Engineer: What surface does this minibinder cover?

Analyst: It covers exposed strands and neighbouring helices of a putative gamma-glutamylcyclotransferase from Agaricales, where hydrophobic patches lie among charged residues. All structures and binding outcomes here are predictions from a modelled interface, not measurements.

Engineer: The target sequence is: MSTKKGTSQPRPLFLYGTLCVMPLLARALTGDSRKTREVETLVQAAYVKGYSRFSLYGKDYPAVIKHADTSVVDGLLLWPRNHSQRTKLDDFEGENGEVIDADMYLWDGDHDAVSKDGWDLHTFIQERLDDWLELFGGMELVGDDDKD

The starting binder is: MEEILKAVIARLERWVAAEAGTPEGARLAIMLRIARKMLAAVQAYGPPDTNDERVRFLARHAQGNTKKVVVRVEVLELGPEEFREGLRRVAGLQ

Here is the predicted structure of the unmutated complex.
Amino acid sequence: MSTKKGTSQPRPLFLYGTLCVMPLLARALTGDSRKTREVETLVQAAYVKGYSRFSLYGKDYPAVIKHADTSVVDGLLLWPRNHSQRTKLDDFEGENGEVIDADMYLWDGDHDAVSKDGWDLHTFIQERLDDWLELFGGMELVGDDDKD
Amino acid sequence: MEEILKAVIARLERWVAAEAGTPEGARLAIMLRIARKMLAAVQAYGPPDTNDERVRFLARHAQGNTKKVVVRVEVLELGPEEFREGLRRVAGLQ
Repeated sequence: MSTKKGTSQPRPLFLYGTLCVMPLLARALTGDSRKTREVETLVQAAYVKGYSRFSLYGKDYPAVIKHADTSVVDGLLLWPRNHSQRTKLDDFEGENGEVIDADMYLWDGDHDAVSKDGWDLHTFIQERLDDWLELFGGMELVGDDDKD
Repeated sequence: MEEILKAVIARLERWVAAEAGTPEGARLAIMLRIARKMLAAVQAYGPPDTNDERVRFLARHAQGNTKKVVVRVEVLELGPEEFREGLRRVAGLQ
């Protein structure tokens, strides 16, 4: 008697930081930061209650920590690759409030590293995105050549 | 992945050294720390096998010291054009 494995779809991943930027997410998923349209089929706009997103001292990326019950972190719900997420989005007719269990990476480092300032995605895009794209472009080119 | 990360780290180490004491050196040092954490994770647990695992790997190791938790997420139901606008608003929602 064989045991069935891998039939359950894994939980989606809630993204709240630098990977919410479409060129970076596209690079991570496809190796090509220009394939943003493809990646947009895998994400849904979403938010989580009871958490806050703060800047980390000396870092470009944020920390998310448990916070007041009224606190909200906006982000993207990323589903496993393929077009089944796109079909799901196409079937919806604008009903808000669907609740989904998702994985999220919660800050587990030194509390002293977390500032009191909220982390702002627009500021990251304006000030840091080009540097991250340049660095990941270098990593992508090396990785794509070797991996493929 | 391990060999790729080792090559990237070696390049970053040279660049950080060349830019020591400058703002560019500090920015490169952030990337070097991330690459070293990624290499350590690959050596301990093996490389990610799929693109989905690759994104989770980056989310785990490119965003500082984190642990995985399960959270209840509320979805915004959007049409194609509202979806594009929603992506913009997600960056501004608070």

Each round is compared with the reference, the best design so far. What comes of p.Met31Asp in helix 2 with p.Gln94Tyr at the C-terminus?

Analyst: The pair is predicted to impair binding. Binder Met31 rests against target Trp132 and Leu135, while binder Gln94 has no steady partner. Charge probably suits that hydrophobic patch poorly, but the variant cannot be placed reliably and neither swap is isolated.

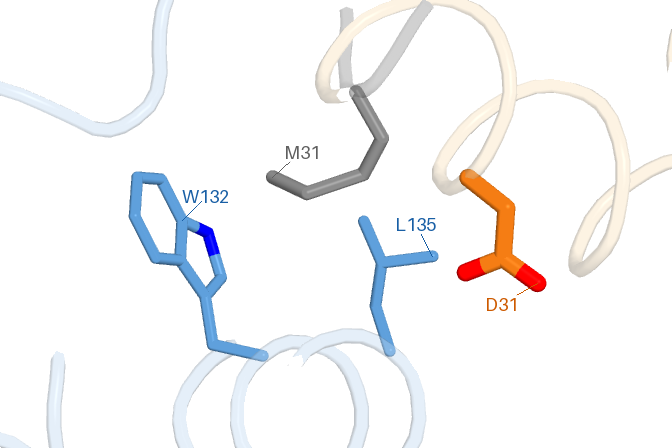
The p.Met31Asp swap is overlaid on the earlier pose, with the old side chain gray, the new one orange, and target Trp132 and Leu135 blue. These views use one predicted model apiece and draw its polar contacts as dashes; the text counts only contacts that most of the models share.

Engineer: And p.Gly86Tyr in helix 4?

Analyst: It is predicted to stabilize the complex greatly and becomes the reference. Glycine makes no lasting contact. Tyrosine lies against target Ala45, Asp74, Gly75 and Leu76 and hydrogen-bonds to the backbone of Ala46 and Gly75, apparently filling unused space.

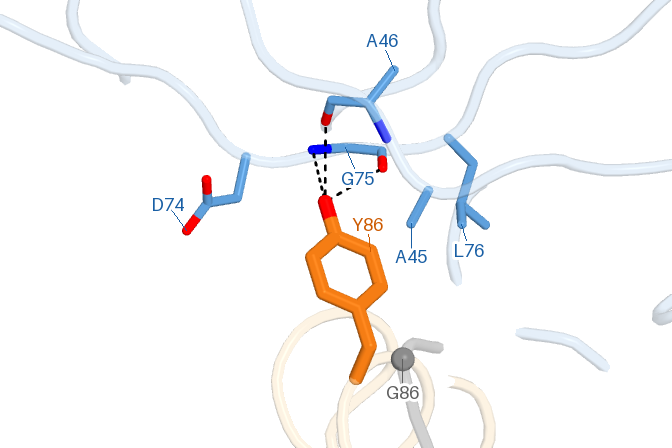
The p.Gly86Tyr swap appears with target Ala45, Ala46, Asp74, Gly75 and Leu76.

Engineer: What about p.Leu5Ile in helix 1?

Analyst: This is predicted to destabilize the complex. Leucine touches target Met139, which isoleucine misses, perhaps because it branches nearer the backbone. Contacts with target Lys59 and Phe136 also disappear.

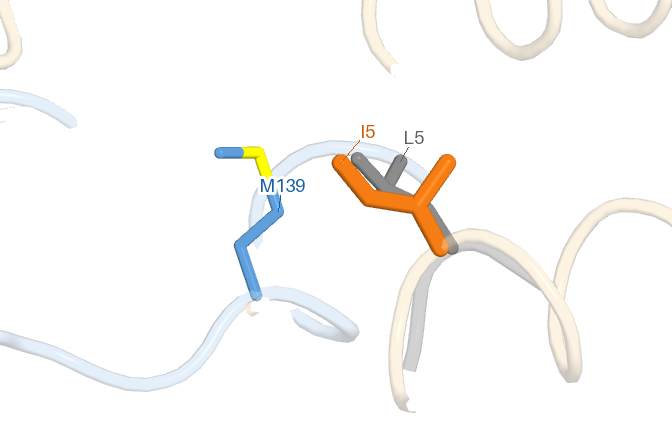
The p.Leu5Ile swap appears with target Met139.

Engineer: How do the loop swaps p.Gly64Val and p.Glu77Leu fare?

Analyst: Together they are predicted to impair binding severely. Binder position 64 loses its backbone hydrogen bond to target Tyr61, while position 77 trades a bond to target Gly94 for one to Asn96. Valine may strain a turn suited to glycine, though either swap could be responsible.

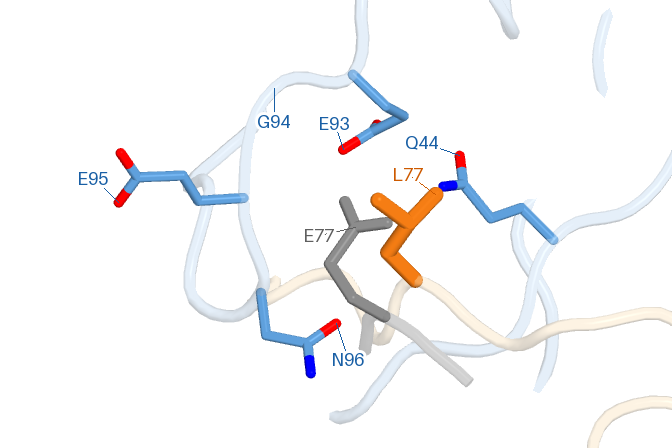
The p.Glu77Leu swap appears with target Gly94, Glu95 and Asn96.

Engineer: And p.Lys67Tyr in the binder's strand?

Analyst: It is predicted to destabilize the complex greatly. Lysine pairs its backbone with target Leu106 and touches Asp108. The variant has no dependable pose, so contacts cannot explain the loss.

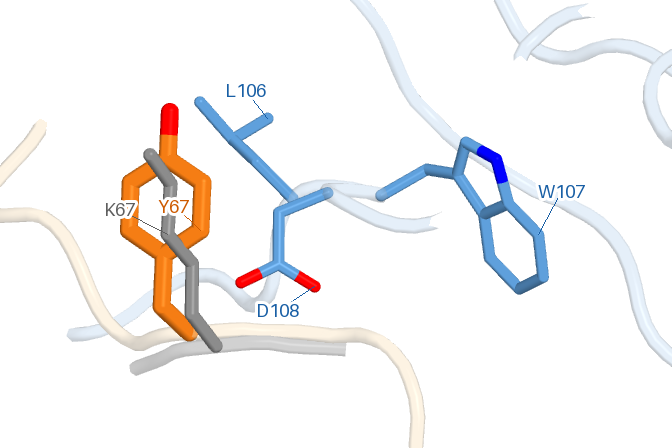
The p.Lys67Tyr swap is overlaid on the earlier pose beside target Leu106, Trp107 and Asp108.

Engineer: What does p.Arg27Tyr in helix 2 do?

Analyst: It is predicted to impair binding. Tyrosine removes a like-charge pairing with target Arg128 and hydrogen-bonds to Asp60, but the backbone bond to Arg128 goes. Binder Ile30 and Met31 also lose contacts, which may outweigh the gains.

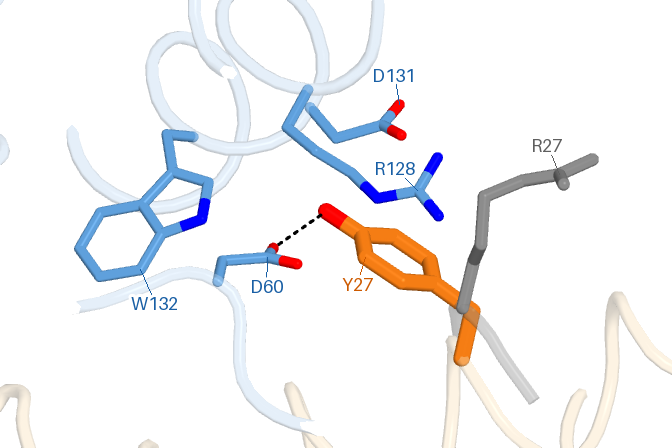
The p.Arg27Tyr swap appears with target Asp60, Arg128 and Asp131.

Engineer: And p.Val8Ile in helix 1 with p.Ala59Met in helix 3?

Analyst: They are predicted to destabilize the complex. Binder Val8 grazes target Leu135, and binder Ala59 sits against target Tyr105. Neither replacement holds a contact, suggesting that added bulk fits poorly at one or both sites.

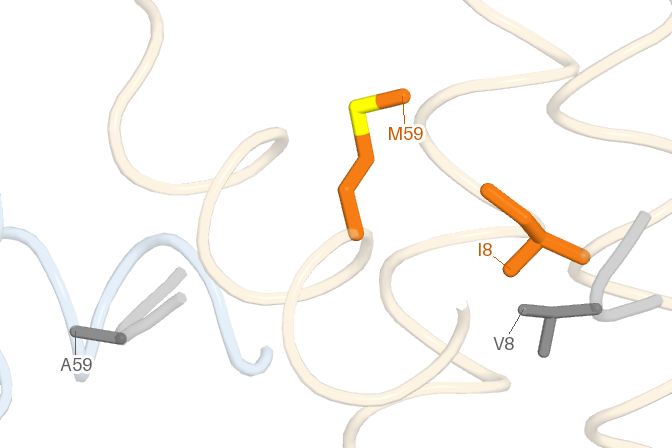
The p.Val8Ile and p.Ala59Met swaps are shown with the old binder overlaid on the new pose.

Engineer: What about p.Ile4His in helix 1 with p.Asn51Pro in helix 3?

Analyst: This round is predicted to improve binding, and both swaps join the reference. Histidine exchanges isoleucine's contact with target Met139 for Gly137, Gly138 and a hydrogen bond to the Glu134 backbone. Proline gives up asparagine's hydrogen bond to target Leu29 but still touches it and reaches Arg81. Their separate contributions are unknown.

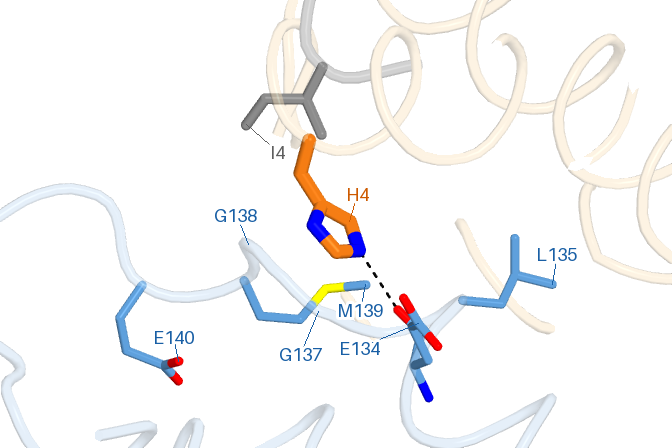
The p.Ile4His swap appears with target Glu134, Gly137, Gly138 and Met139.

Engineer: And p.Arg60Glu in helix 3 with p.Val69Arg in the strand?

Analyst: Predicted binding is about the same, so the reference stays. Binder position 60 touches target Tyr105 with either charge. Position 69 loses packing against target Met104 but keeps their backbone pairing, which may explain the tolerance.

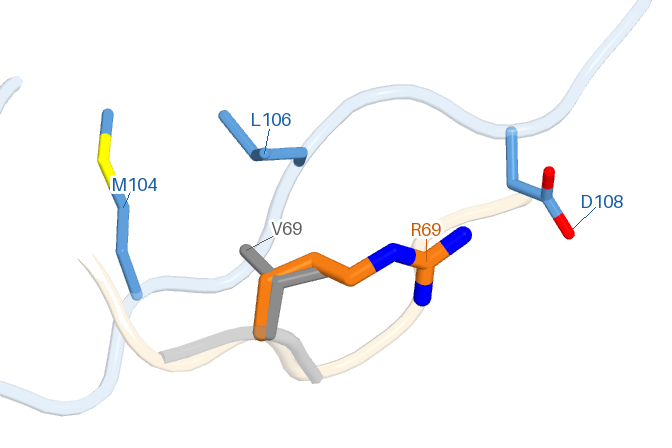
The p.Val69Arg swap appears with target Met104, Leu106 and Asp108.

Engineer: How about p.Phe83Lys in helix 4 with p.Leu93Lys in the tail?

Analyst: Modelled stability hardly moves, and neither is kept. Binder Lys83 loses phenylalanine's contact with target Ala45 but hydrogen-bonds to the backbone of Glu40 and Val43. Binder Lys93 reaches target Asp120, where leucine has no steady partner. Gains and losses may cancel.

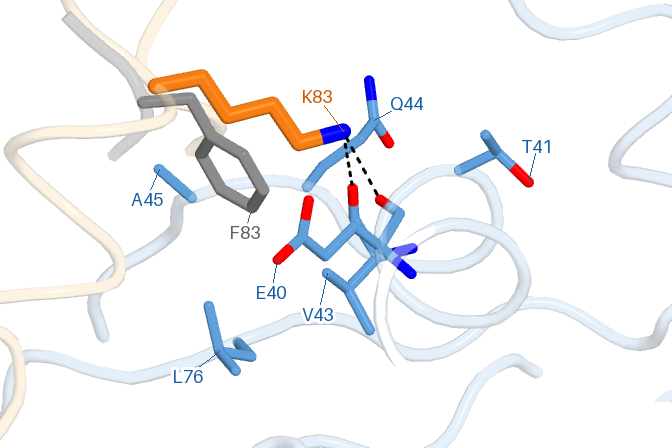
The p.Phe83Lys swap appears with target Glu40, Val43 and Ala45.

Engineer: And p.Lys68Ile in the strand?

Analyst: It is predicted to impair binding severely. Lysine lies along target Asp103 and Tyr105, where a long, positive side chain plausibly suits an acid beside an aromatic ring. The variant's placement is too uncertain to confirm that.

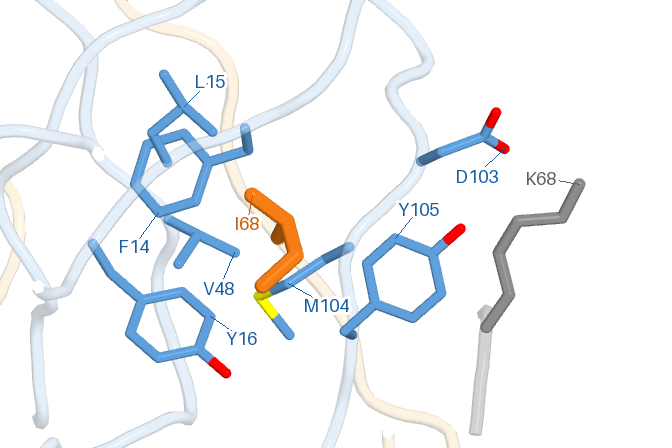
The p.Lys68Ile swap is overlaid on the earlier pose near target Asp103, Met104 and Tyr105.

Engineer: What does p.Glu74Ala do, further along the strand?

Analyst: It is predicted to leave binding about level and is not kept. Alanine loses the salt bridge to target Lys49 and the side-chain hydrogen bond to Tyr47. Backbone pairing with Tyr47 survives and probably matters more.

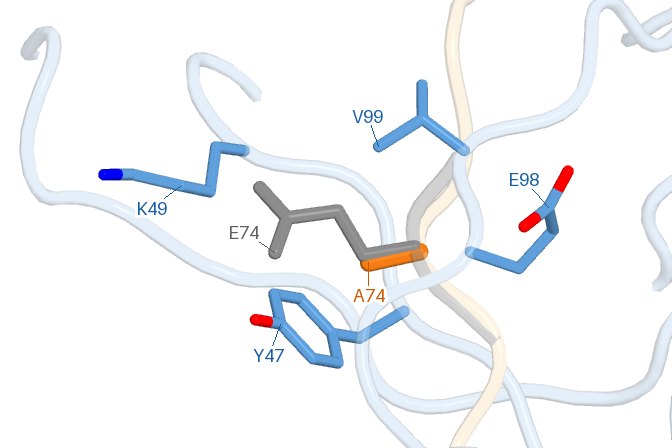
The p.Glu74Ala swap appears with target Tyr47, Lys49 and Val99.

Engineer: And p.Lys67Thr, also in the strand?

Analyst: Predicted stability is essentially unchanged, so lysine stays. Threonine retains the backbone bond to target Leu106 and the contact with Asp108. The positive charge thus seems dispensable, and tyrosine's trouble may be its bulky ring.

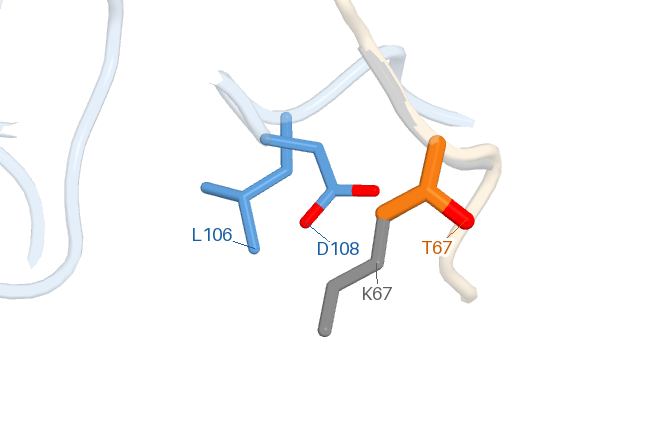
The p.Lys67Thr swap appears with target Leu106 and Asp108.

Engineer: What about p.Tyr86Phe in helix 4?

Analyst: Binding is expected to be similar, and the reference keeps tyrosine. Phenylalanine loses the hydrogen bonds to target Ala46 and Gly75 but still covers Ala45 and Leu76. The ring, more than the hydroxyl, appears to supply the benefit.

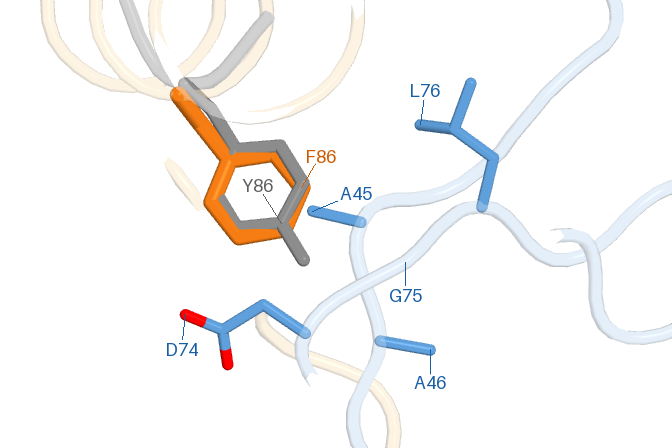
The p.Tyr86Phe swap appears with target Ala45, Ala46, Asp74, Gly75 and Leu76.

Engineer: And p.Trp15Arg in helix 1?

Analyst: It is predicted to stabilize the complex and enters the reference. Tryptophan has no consistent contact, whereas arginine forms a salt bridge with target Asp131, a likely source of the gain. Binder Val8 also settles against target Glu134 and Leu135, though some packing elsewhere is lost.

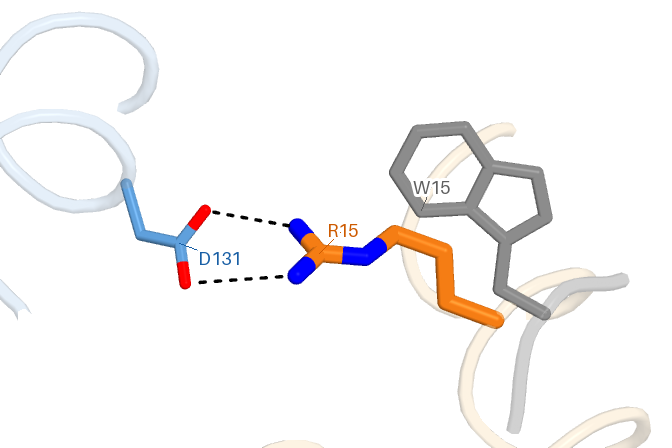
The p.Trp15Arg swap appears with target Asp131.

Engineer: How does p.Ile30Asp in helix 2 fare?

Analyst: Predicted binding barely changes, so isoleucine stays. Aspartate keeps the contact with target Lys59, adding a salt bridge to it and a hydrogen bond to Tyr61. The cost of stripping water from the charge may offset those bonds.

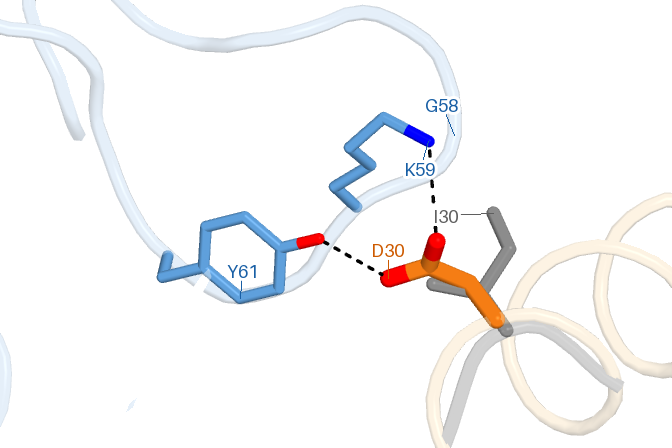
The p.Ile30Asp swap appears with target Gly58, Lys59 and Tyr61.

Engineer: And p.Ala91Gly in helix 4?

Analyst: It is predicted to be roughly neutral and is not carried forward. Alanine's packing against target Met22 gives way to a backbone hydrogen bond with the same residue, apparently an even trade.

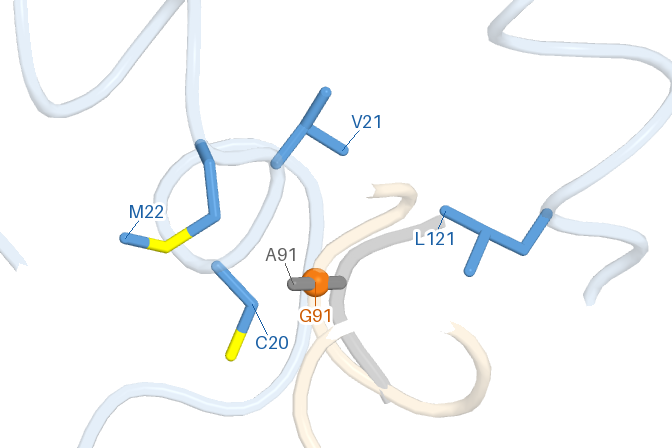
The p.Ala91Gly swap appears with target Cys20, Val21, Met22 and Leu121.

Engineer: Which design ranks highest overall?

Analyst: The one carrying p.Ile4His, p.Trp15Arg, p.Asn51Pro and p.Gly86Tyr, which is predicted to bind far better than the start, with a confidently modelled interface. Its sequence is: MEEHLKAVIARLERRVAAEAGTPEGARLAIMLRIARKMLAAVQAYGPPDTPDERVRFLARHAQGNTKKVVVRVEVLELGPEEFREYLRRVAGLQ

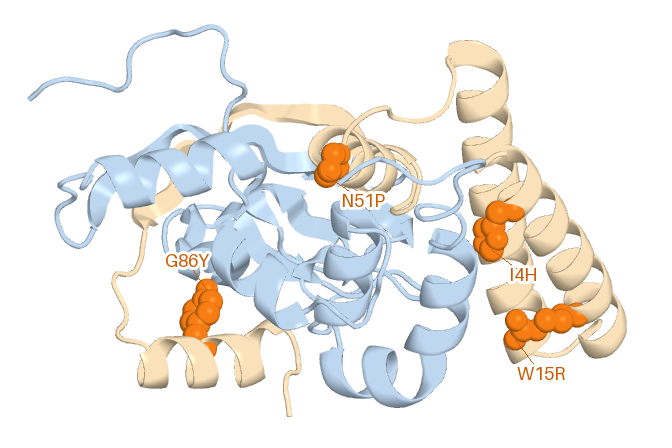
The whole complex shows the target in pale blue and the binder in pale orange, with side chains that differ from the start as orange spheres.

Engineer: What does this target want from a binder?

Analyst: The predictions favor a binder strand, positions 67 to 75, paired with the target's backbone, with Val71 and Val73 against hydrophobic residues and lysine at 68. They favor an aromatic ring at 86 over target Ala45 and Leu76, and arginine at 15 facing target Asp131. Binder His4 and Pro51 are favored as a pair, and position 31 probably needs a hydrophobic side chain for target Trp132 and Leu135.

They argue against tyrosine at binder positions 27 and 67 and isoleucine at 5 and 68. Less certainly, since these swaps come in pairs, they disfavor aspartate at 31 and extra bulk at 8, 59 or 64. A salt bridge alone guarantees little: adding one at 30 or removing one at 74 leaves predicted binding about the same.